# Supplementary Note: Sequential replacements in a nanobody against a Lar-family restriction alleviation protein from *Enterococcus*

Target residue D52 is the only acidic side chain in a site otherwise built from small, greasy, polar and basic residues. Around it lie A48, T51 and M55, with C22 and I24 to one side and the basic R33 and R38 to another. The binder is a nanobody. Structures and outcomes alike are computed, and none has been measured. Both chains are numbered sequentially.

Target sequence: MDVKSYNEKYLGEKKPTLCPRCGISTLDKTPSRNAMSRHEQGIYICSACGTDEAMRDYSGTTLNIDQWVVTHW

Starting binder sequence: QVQLQESGGGLVQAGGSLRLSCAASERISSFLLVGWFRQGPGKEREFAAAILPLLGTTYYADSVKGRFTISRDNDKNTVYLQMNSLKPDDTAVYYCAAMVSLRGYADPGPDDFDYWGQGTQVTVSS

Structure prediction before any mutation:
């Protein structure tokens, strides 16, 4: 599924929603309580995925978008 | 009121192995990141390894990659550091630390961690 389309559905419905990056944790229904991706502008992700982006950016091992689980749904 | 308790430190010969444990008073999945820092004689405390308890993703400082392995057991509320191929330069007090919330985009340093254990001494003899 397209990441931007998934994010628009989340923003429109505003209910607890599976994180598009990990598929394990749940986004809070309130968007501002989640992390925002450093790499996919305007896309909400869970706090664990936000931390993973930070750690991977530091080490130069940033995930490609095709490694986000939502792209395989 | 979160408590972290390290164990497993000791004296070991170079080339040897040790496993450190960090037992938490709360579920480790409630932490965003759990990690190990170390402080050698006359040195600043430095990052060694970390794990995202929810996802299981691990991170290592370059100085320990390939020799150290961090893992967790959510059921036992414990994080482990398996240290292999130990060198005298690995001699340090090892601290377990936990981070509760993401604090921006800065490199993960000691100031980003909310809770700390008391430390366990690891001494590697030549």
């Amino acid at each position: 599924m397209d990441v931007k389309s998934y994010n628009e559905k989340y923003l429109g419905e505003k209910k607890p929603t599976l994180c598009p990056r990990c598929g394990i944790s749940t986004l809070d229904k309130t968007p501002s309580r989640n992390a925002m991706s450093r790499h996919e502008q305007g896309i909400y992700i869970c706090s664990a995925c936000g931390t993973d982006e930070a750690m991977r950016d530091y080490s130069g091992t940033t995930l490609n978008i095709d490694q986000w689980v939502v792209t395989h749904w | 009121q979160v408590q972290l308790q390290e164990s497993g430190g000791g004296l070991v010969q170079a080339g040897g192995s040790l496993r450190l444990s960090c037992a938490a008073s709360e579920r480790i999945s409630s932490f965003l990141l759990v990690g190990w820092f170390r402080q050698g004689p006359g040195k600043e405390r430095e990052f060694a390894a970390a794990i995202l308890p929810l996802l299981g993703t691990t991170y290592y400082a370059d100085s320990v990659k390939g020799r150290f392995t961090i893992s967790r057991d959510n059921d036992k509320n414990t994080v482990y550091l398996q240290m292999n191929s130990l060198k005298p330069d690995d001699t340090a007090v090892y601290y377990c630390a936990a981070m509760v919330s993401l604090r921006g985009y800065a490199d993960p340093g000691p100031d980003d961690f909310d809770y700390w254990g008391q430390g366990t001494q690891v001494t590697v003899s030549s």

In the starting model, binder L32 (CDR1) and L52, L54 and L55 (CDR2) cover the target's small and greasy residues, and L33 rests on target T51. Binder Y59 hydrogen-bonds to target D52 and lies against M55, which also meets F47 and P108. In CDR3, L102 touches target G50 and T51, the G104 backbone hydrogen-bonds to R38, Y105 lies on R38, and D107 meets Y58. This design was the first current lead.

## L32Q, L55A and G104R

Comment attached to L32Q, L55A and G104R: predicted to hurt binding badly. The lead's L32 had covered target S47, A48 and T51, while L55 had covered C22, I24 and A48. With the replacements, the model found no placement it could trust, so no new contacts can be read. Q32 is polar and A55 is short, so lost greasy contact is a plausible cause, but the added arginine cannot be separated from it. The lead was unchanged.

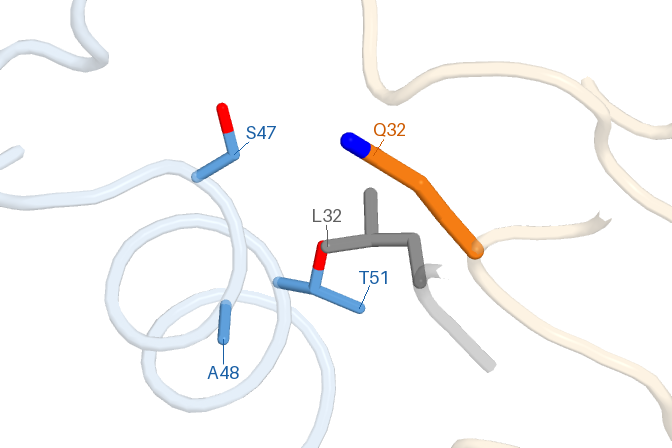
Close-up of L32Q, with the old side chain in gray, the new one in orange and target residues S47, A48 and T51 in blue. Dashes in these pictures mark polar contacts in a single prediction; only those that persist from model to model count as bonds in the text.

## S101P and R103Y

The S101P and R103Y variant is thought to leave this binder better able to bind the target. Both positions are in CDR3, and neither had a steady target contact before. P101 still had none, but Y103 now lay against target R33. An uncharged aromatic ring probably suits that arginine better than another arginine did. Binder L52 and L54 also gained target A48, and the G104 backbone now bonded to S47, while L32, L55 and L102 each gave up a contact. Both replacements were carried forward in the new current lead.

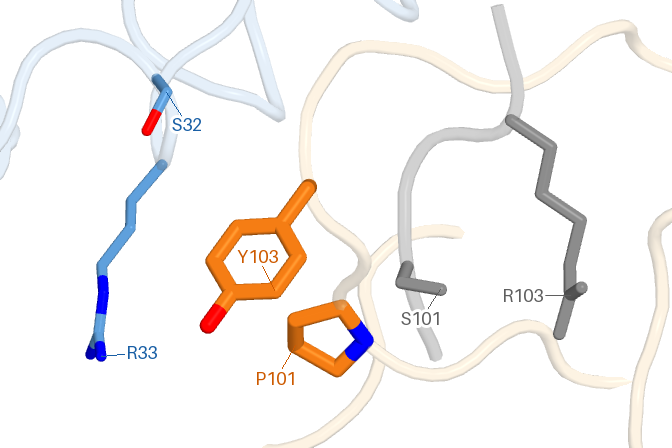
Close-up of R103Y and S101P, with the old binder laid onto the new pose and target residues S32 and R33 shown.

## L52F, L54R and T57S

Per the model, L52F, L54R and T57S together probably impair recognition of the target severely. In the lead, the CDR2 residue L52 sat on target A48, T51 and D52, L54 sat on I24 and A48, and T57 came only lightly near D52 and R56. No reliable placement was predicted for the variant. R54 puts a charge where a leucine had met greasy residues, a likely contributor, though the bulkier F52 may also matter. The lead stayed as it was.

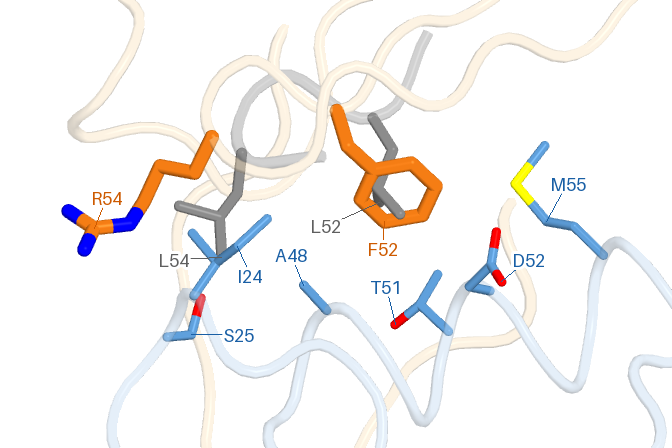
Close-up of L52F and L54R with target residues I24, S25, A48, T51, D52 and M55.

## L33Y and Y105T

Comment attached to L33Y and Y105T: expected to weaken binding greatly. Binder L33, in CDR1, had only grazed target T51, whereas Y105, in CDR3, had lain across A35, R38 and G50. The variant had no dependable predicted placement. Threonine is too small to replace the broad contact of a tyrosine ring, which may explain much of the loss, but Y33 was changed too and its share is unknown. The lead was kept.

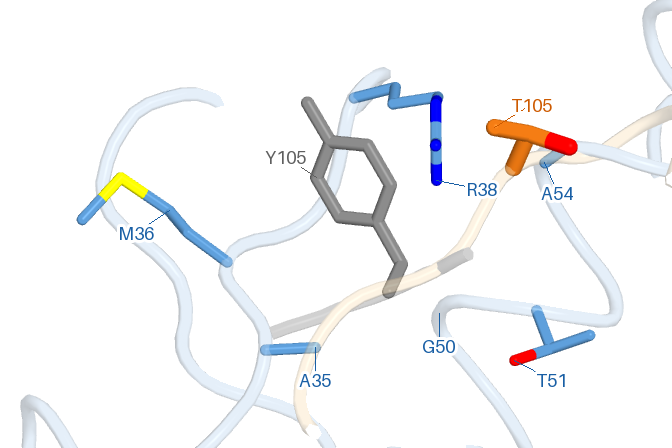
Close-up of Y105T, with the variant laid onto the earlier design's pose and target residues A35, M36, R38, G50, T51 and A54 shown.

## L52H, Y103D and A106Q

The L52H, Y103D and A106Q variant is thought to leave this binder far less able to bind the target. The lead's L52 had covered target A48, T51 and D52, Y103 had rested on R33, and A106 had passed close to R38 and T51. Again the model offered no credible placement. Exchanging greasy L52 for polar histidine probably cost contact, although three simultaneous changes leave the blame unassigned. D103 carries a charge opposite to that of target R33, yet this did not rescue the variant. None of the three was kept.

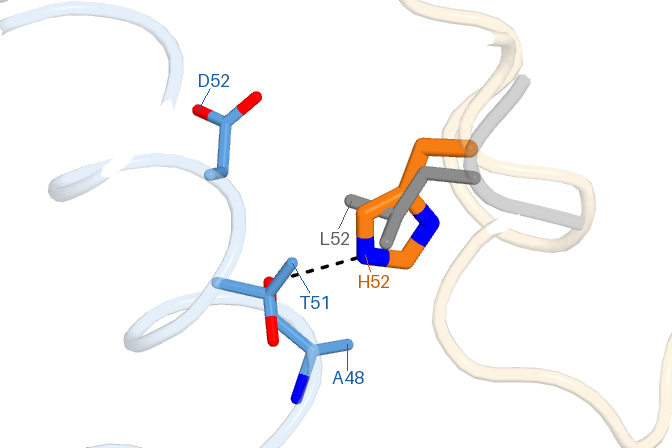
Close-up of L52H with target residues A48, T51 and D52.

## L33I and L102R

Per the model, L33I and L102R probably enhance recognition of the target. I33 grazed target T51 much as L33 had. At position 102 in CDR3, the backbone hydrogen bond to target S47 survived the change, and the arginine side chain made no listed contact. Elsewhere, L55 gained target C49 and L52 lost A48. These small shifts do not clearly explain the gain. Both replacements entered the new current lead.

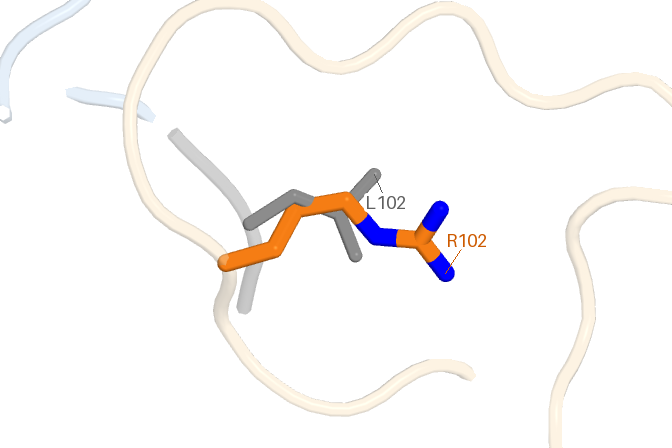
Close-up of L102R, where no target residue is close enough to be drawn.

## P53M, T57S and D107T

Comment attached to P53M, T57S and D107T: predicted to hurt binding. Position 53, in CDR2, had no steady target contact before or after. S57 gained a hydrogen bond to target D52, where T57 had only come near. D107 had sat loosely by target R38 and A54, and T107 held no steady contact. F47 gained target Y58 and L52 gained A48, but L32 lost S47 and L55 lost C49. Those two losses may have outweighed the gains. The lead was unchanged.

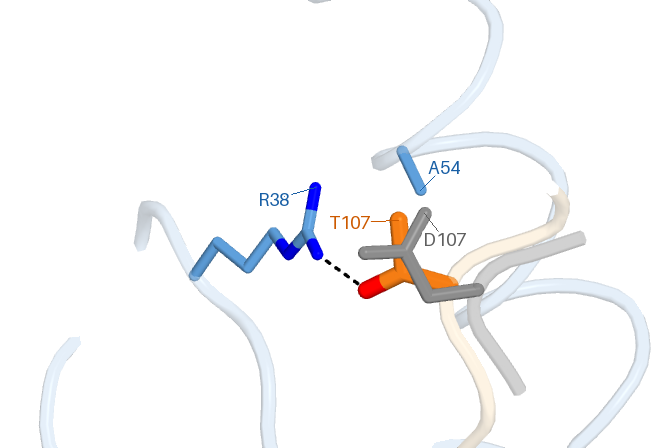
Close-up of D107T with target residues R38 and A54.

## T57S, D107T and G109S

The T57S, D107T and G109S variant is thought to leave this binder about as able to bind the target. S57 again bonded to target D52, T107 again lacked steady contact, and position 109 in CDR3 had none either way. The A106 backbone gained a hydrogen bond to target T51, while F47 lost M55 and P108 lost T51. Gains and losses plausibly cancelled. T57S and D107T were thus tolerated together here, without P53M. With no predicted advantage, the variant was not adopted.

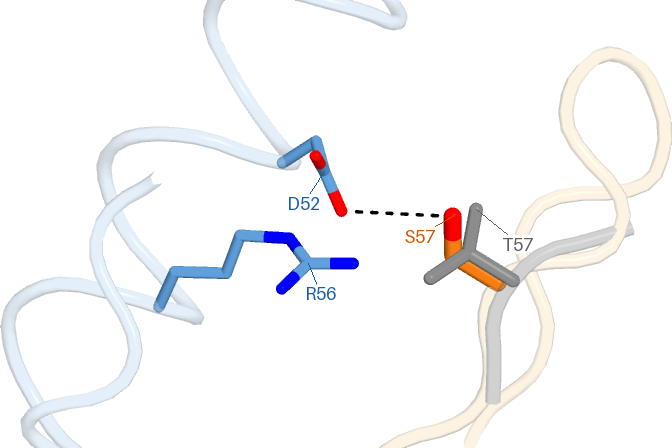
Close-up of T57S with target residues D52 and R56.

## Y59L, Y103E and G104S

Per the model, Y59L, Y103E and G104S probably impair recognition of the target. The lead's Y59 (CDR2) had hydrogen-bonded to target D52 and lain on M55. L59 kept M55 and added Y58, but a leucine side chain cannot form that hydrogen bond. E103 still rested on target R33, whereas S104 lost the backbone bonds that G104 had made to R33 and S47. T57 picked up a bond to D52, and several greasy contacts were exchanged. Lost hydrogen bonding is the likeliest reason, though its source could be either position 59 or 104. The lead remained in place.

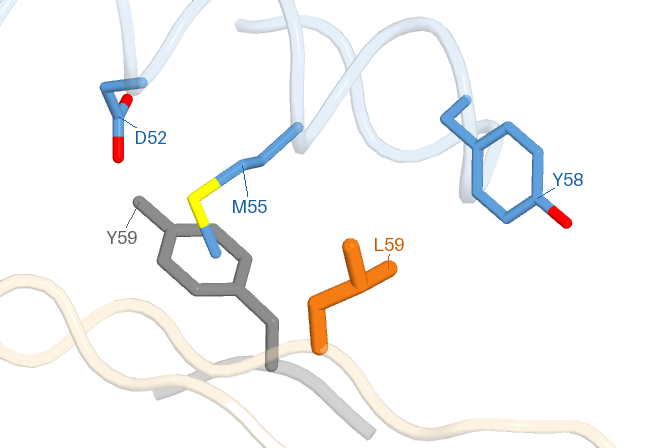
Close-up of Y59L with target residues D52, M55 and Y58.

## D107T and D111G

Comment attached to D107T and D111G: seems, by prediction, to hurt binding. T107 stayed loosely near target A54 but no longer near R38, and position 111, late in CDR3, touched nothing steadily before or after. The only other listed change was F47 losing target M55. That same loss accompanied an unchanged outcome in the T57S, D107T and G109S variant, so it is a weak explanation. The contacts leave this result unexplained, and the lead was kept.

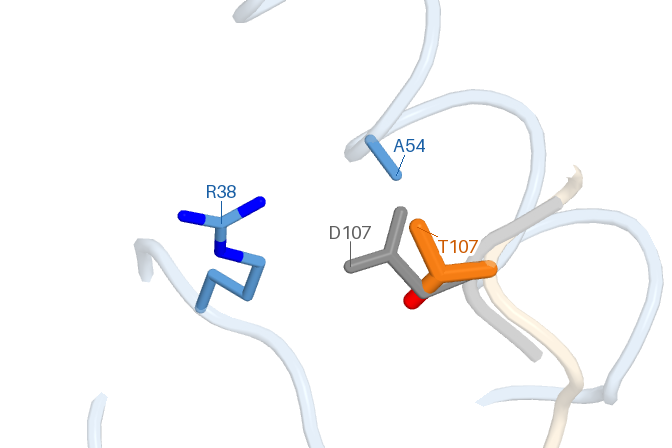
Close-up of D107T with target residues R38 and A54.

## V34I, T57N and D107T

The V34I, T57N and D107T variant is thought to leave this binder less able to bind the target. V34, in CDR1, had no steady target contact, nor did I34. N57 formed a hydrogen bond to target D52, and T107 stayed loosely near R38 and A54, as D107 had. In CDR2, L54 exchanged target A48 for S25, while L55 gained I24 but lost C49 and D52. The rearranged leucine contacts may have cost more than the new bond gave. The lead did not change.

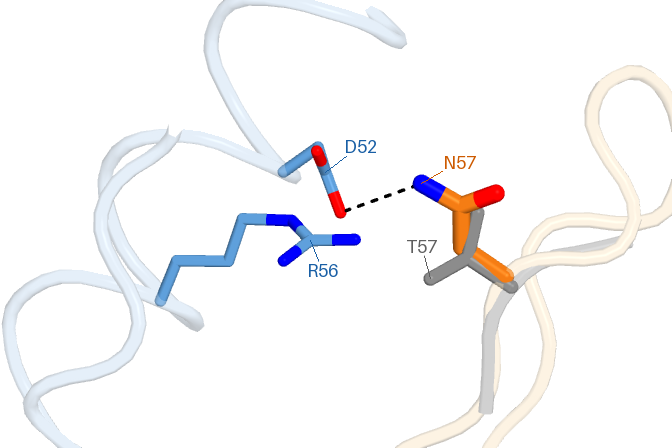
Close-up of T57N with target residues D52 and R56.

## R102V, Y103R and A106V

Per the model, R102V, Y103R and A106V probably impair recognition of the target. V102 kept the backbone bond to target S47, and V106 stayed near T51 and A54 but drew away from G50. R103 still touched target R33, now with one positive charge close to another. That repulsion is a reasonable suspect, although the other two replacements were not tested apart from it. The lead kept R102, Y103 and A106.

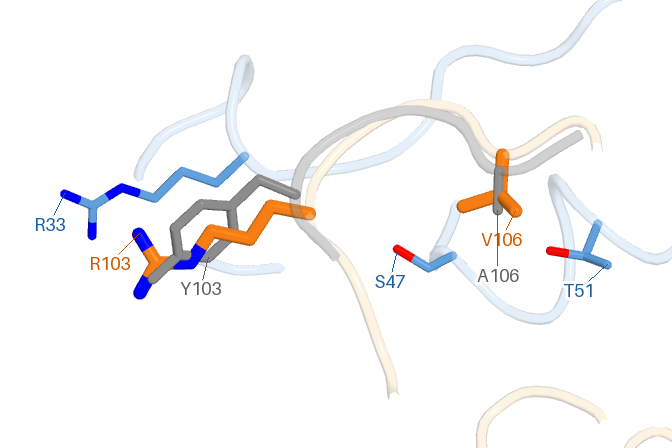
Close-up of Y103R and A106V with target residues R33, S47 and T51.

## L32M, I33F and L55K

Comment attached to L32M, I33F and L55K: predicted to hurt binding badly. The lead's L32 had covered target S47 and A48, I33 had grazed T51, and L55 had covered C22, A48, C49 and D52. No trustworthy placement emerged for the variant. K55 brings a charge to a largely uncharged patch, a probable burden even with D52 nearby, but M32 and F33 may share the responsibility. The lead was retained.

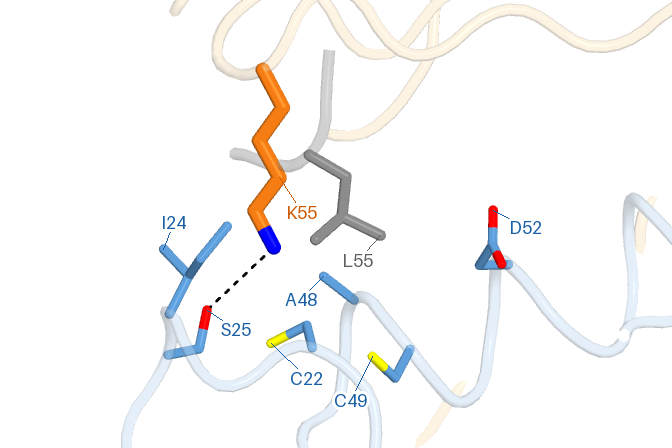
Close-up of L55K with target residues C22, I24, S25, A48, C49 and D52.

## L54V and L55G

The L54V and L55G variant is thought to leave this binder much less able to bind the target. Here only the neighboring CDR2 leucines changed. L54 had met target I24 and A48, and L55 had met C22, A48, C49 and D52, but V54 and G55 held no steady contact. The predicted placement shifted, L32 lost A48, and the backbones of R102 and G104 lost their bonds to S47. Less greasy bulk probably loosened the grip, though the two positions cannot be ranked. The lead was unchanged.

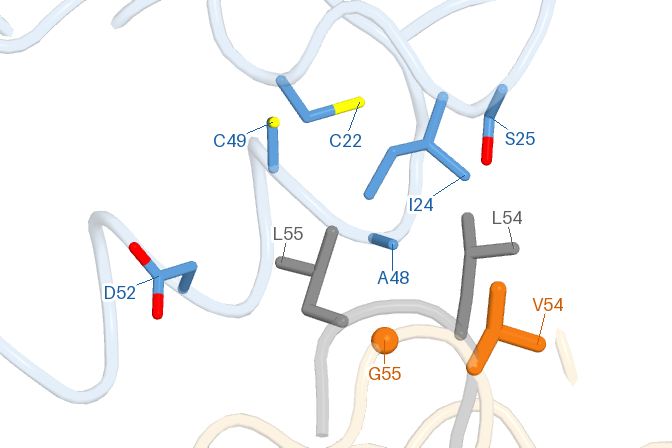
Close-up of L55G and L54V with target residues C22, I24, S25, A48, C49 and D52.

## T57S and D107W

Per the model, T57S and D107W probably leave recognition of the target about as it was. S57 bonded to target D52, and W107 spread over A54, M55 and Y58, far more contact than D107 had made. The A106 backbone also gained a bond to target T51. Against this, F47 lost M55 and P108 lost T51. The large aromatic ring perhaps replaced greasy contact more than it added any. The lead stayed in place.

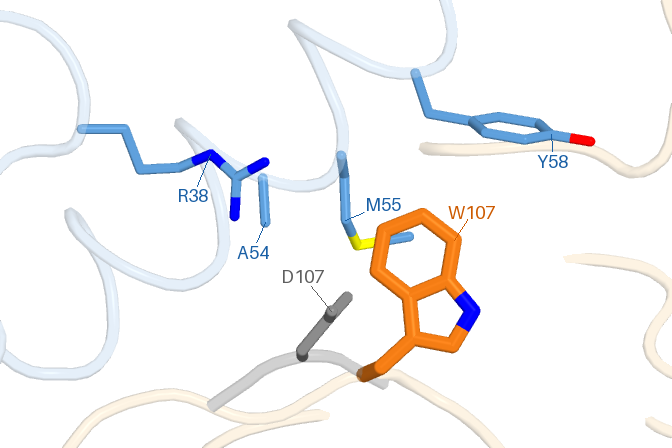
Close-up of D107W with target residues R38, A54, M55 and Y58.

## P53M, M99A and D107T

Comment attached to P53M, M99A and D107T: predicted to help binding. M53 and A99 (CDR3) had no steady target contact, like the residues they replaced, and T107 lay loosely near target A54 and M55. I33 now rested firmly on target T51, F47 gained Y58 and L52 gained A48, while L55 lost C22, A48 and C49. Firmer contacts around T51 and Y58 may account for the gain, but no single replacement can be credited. P53M and D107T had appeared in a weaker variant with T57S, so the combination matters. All three were carried forward.

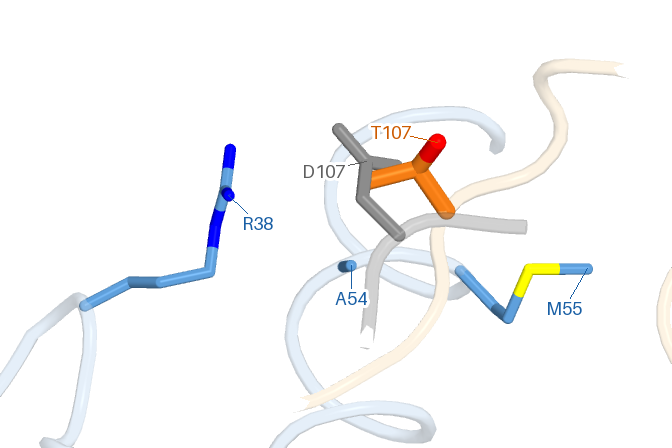
Close-up of D107T with target residues R38, A54 and M55.

## The final design

This last lead is the overall best, predicted to bind far better than the starting design. It carries L33I, P53M, M99A, S101P, L102R, R103Y and D107T.

Final binder sequence: QVQLQESGGGLVQAGGSLRLSCAASERISSFLIVGWFRQGPGKEREFAAAILMLLGTTYYADSVKGRFTISRDNDKNTVYLQMNSLKPDDTAVYYCAAAVPRYGYATPGPDDFDYWGQGTQVTVSS

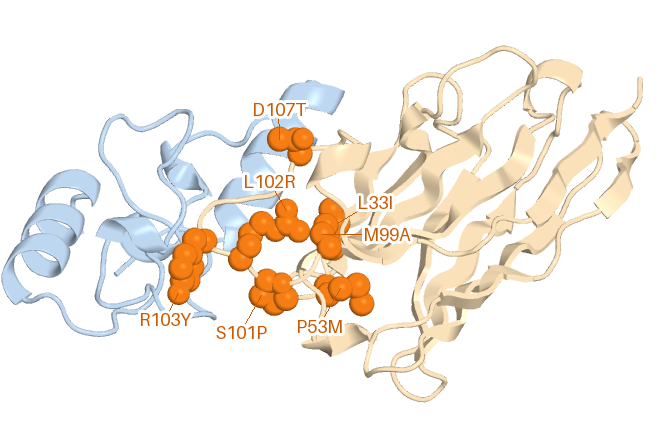
The whole final complex, with the target in pale blue, the binder in pale orange and the side chains that differ from the start as orange spheres.

## What this target wants from a binder

The predictions favor greasy, medium-sized side chains at binder positions 32, 52 and 54, facing target I24, A48 and T51. Polar, charged or shortened replacements there came only in strongly weakened variants, always alongside other changes. Position 55 is subtler: alanine, lysine and glycine all appeared in such variants, yet the final model lists no L55 contact. Leucine is the cautious choice. At position 33, isoleucine is favored over the bulkier tyrosine and phenylalanine, though neither was tested alone.

Tyrosine is favored at 59, where it reaches target D52 and M55, and at 105, where it spans A35 to A54 and hydrogen-bonds to R38. Tyrosine also looks best at 103, against target R33. Arginine there invites repulsion, and aspartate and glutamate fared no better in their combinations. Glycine at 104 is worth keeping for its backbone bond to target S47.

Position 107 accepts threonine or tryptophan in some settings, and T57S brings a bond to target D52 without a predicted gain. An extra contact is therefore not a benefit in itself. Residues away from the interface deserve caution too, since variants that changed them moved in both directions for reasons the contacts do not show.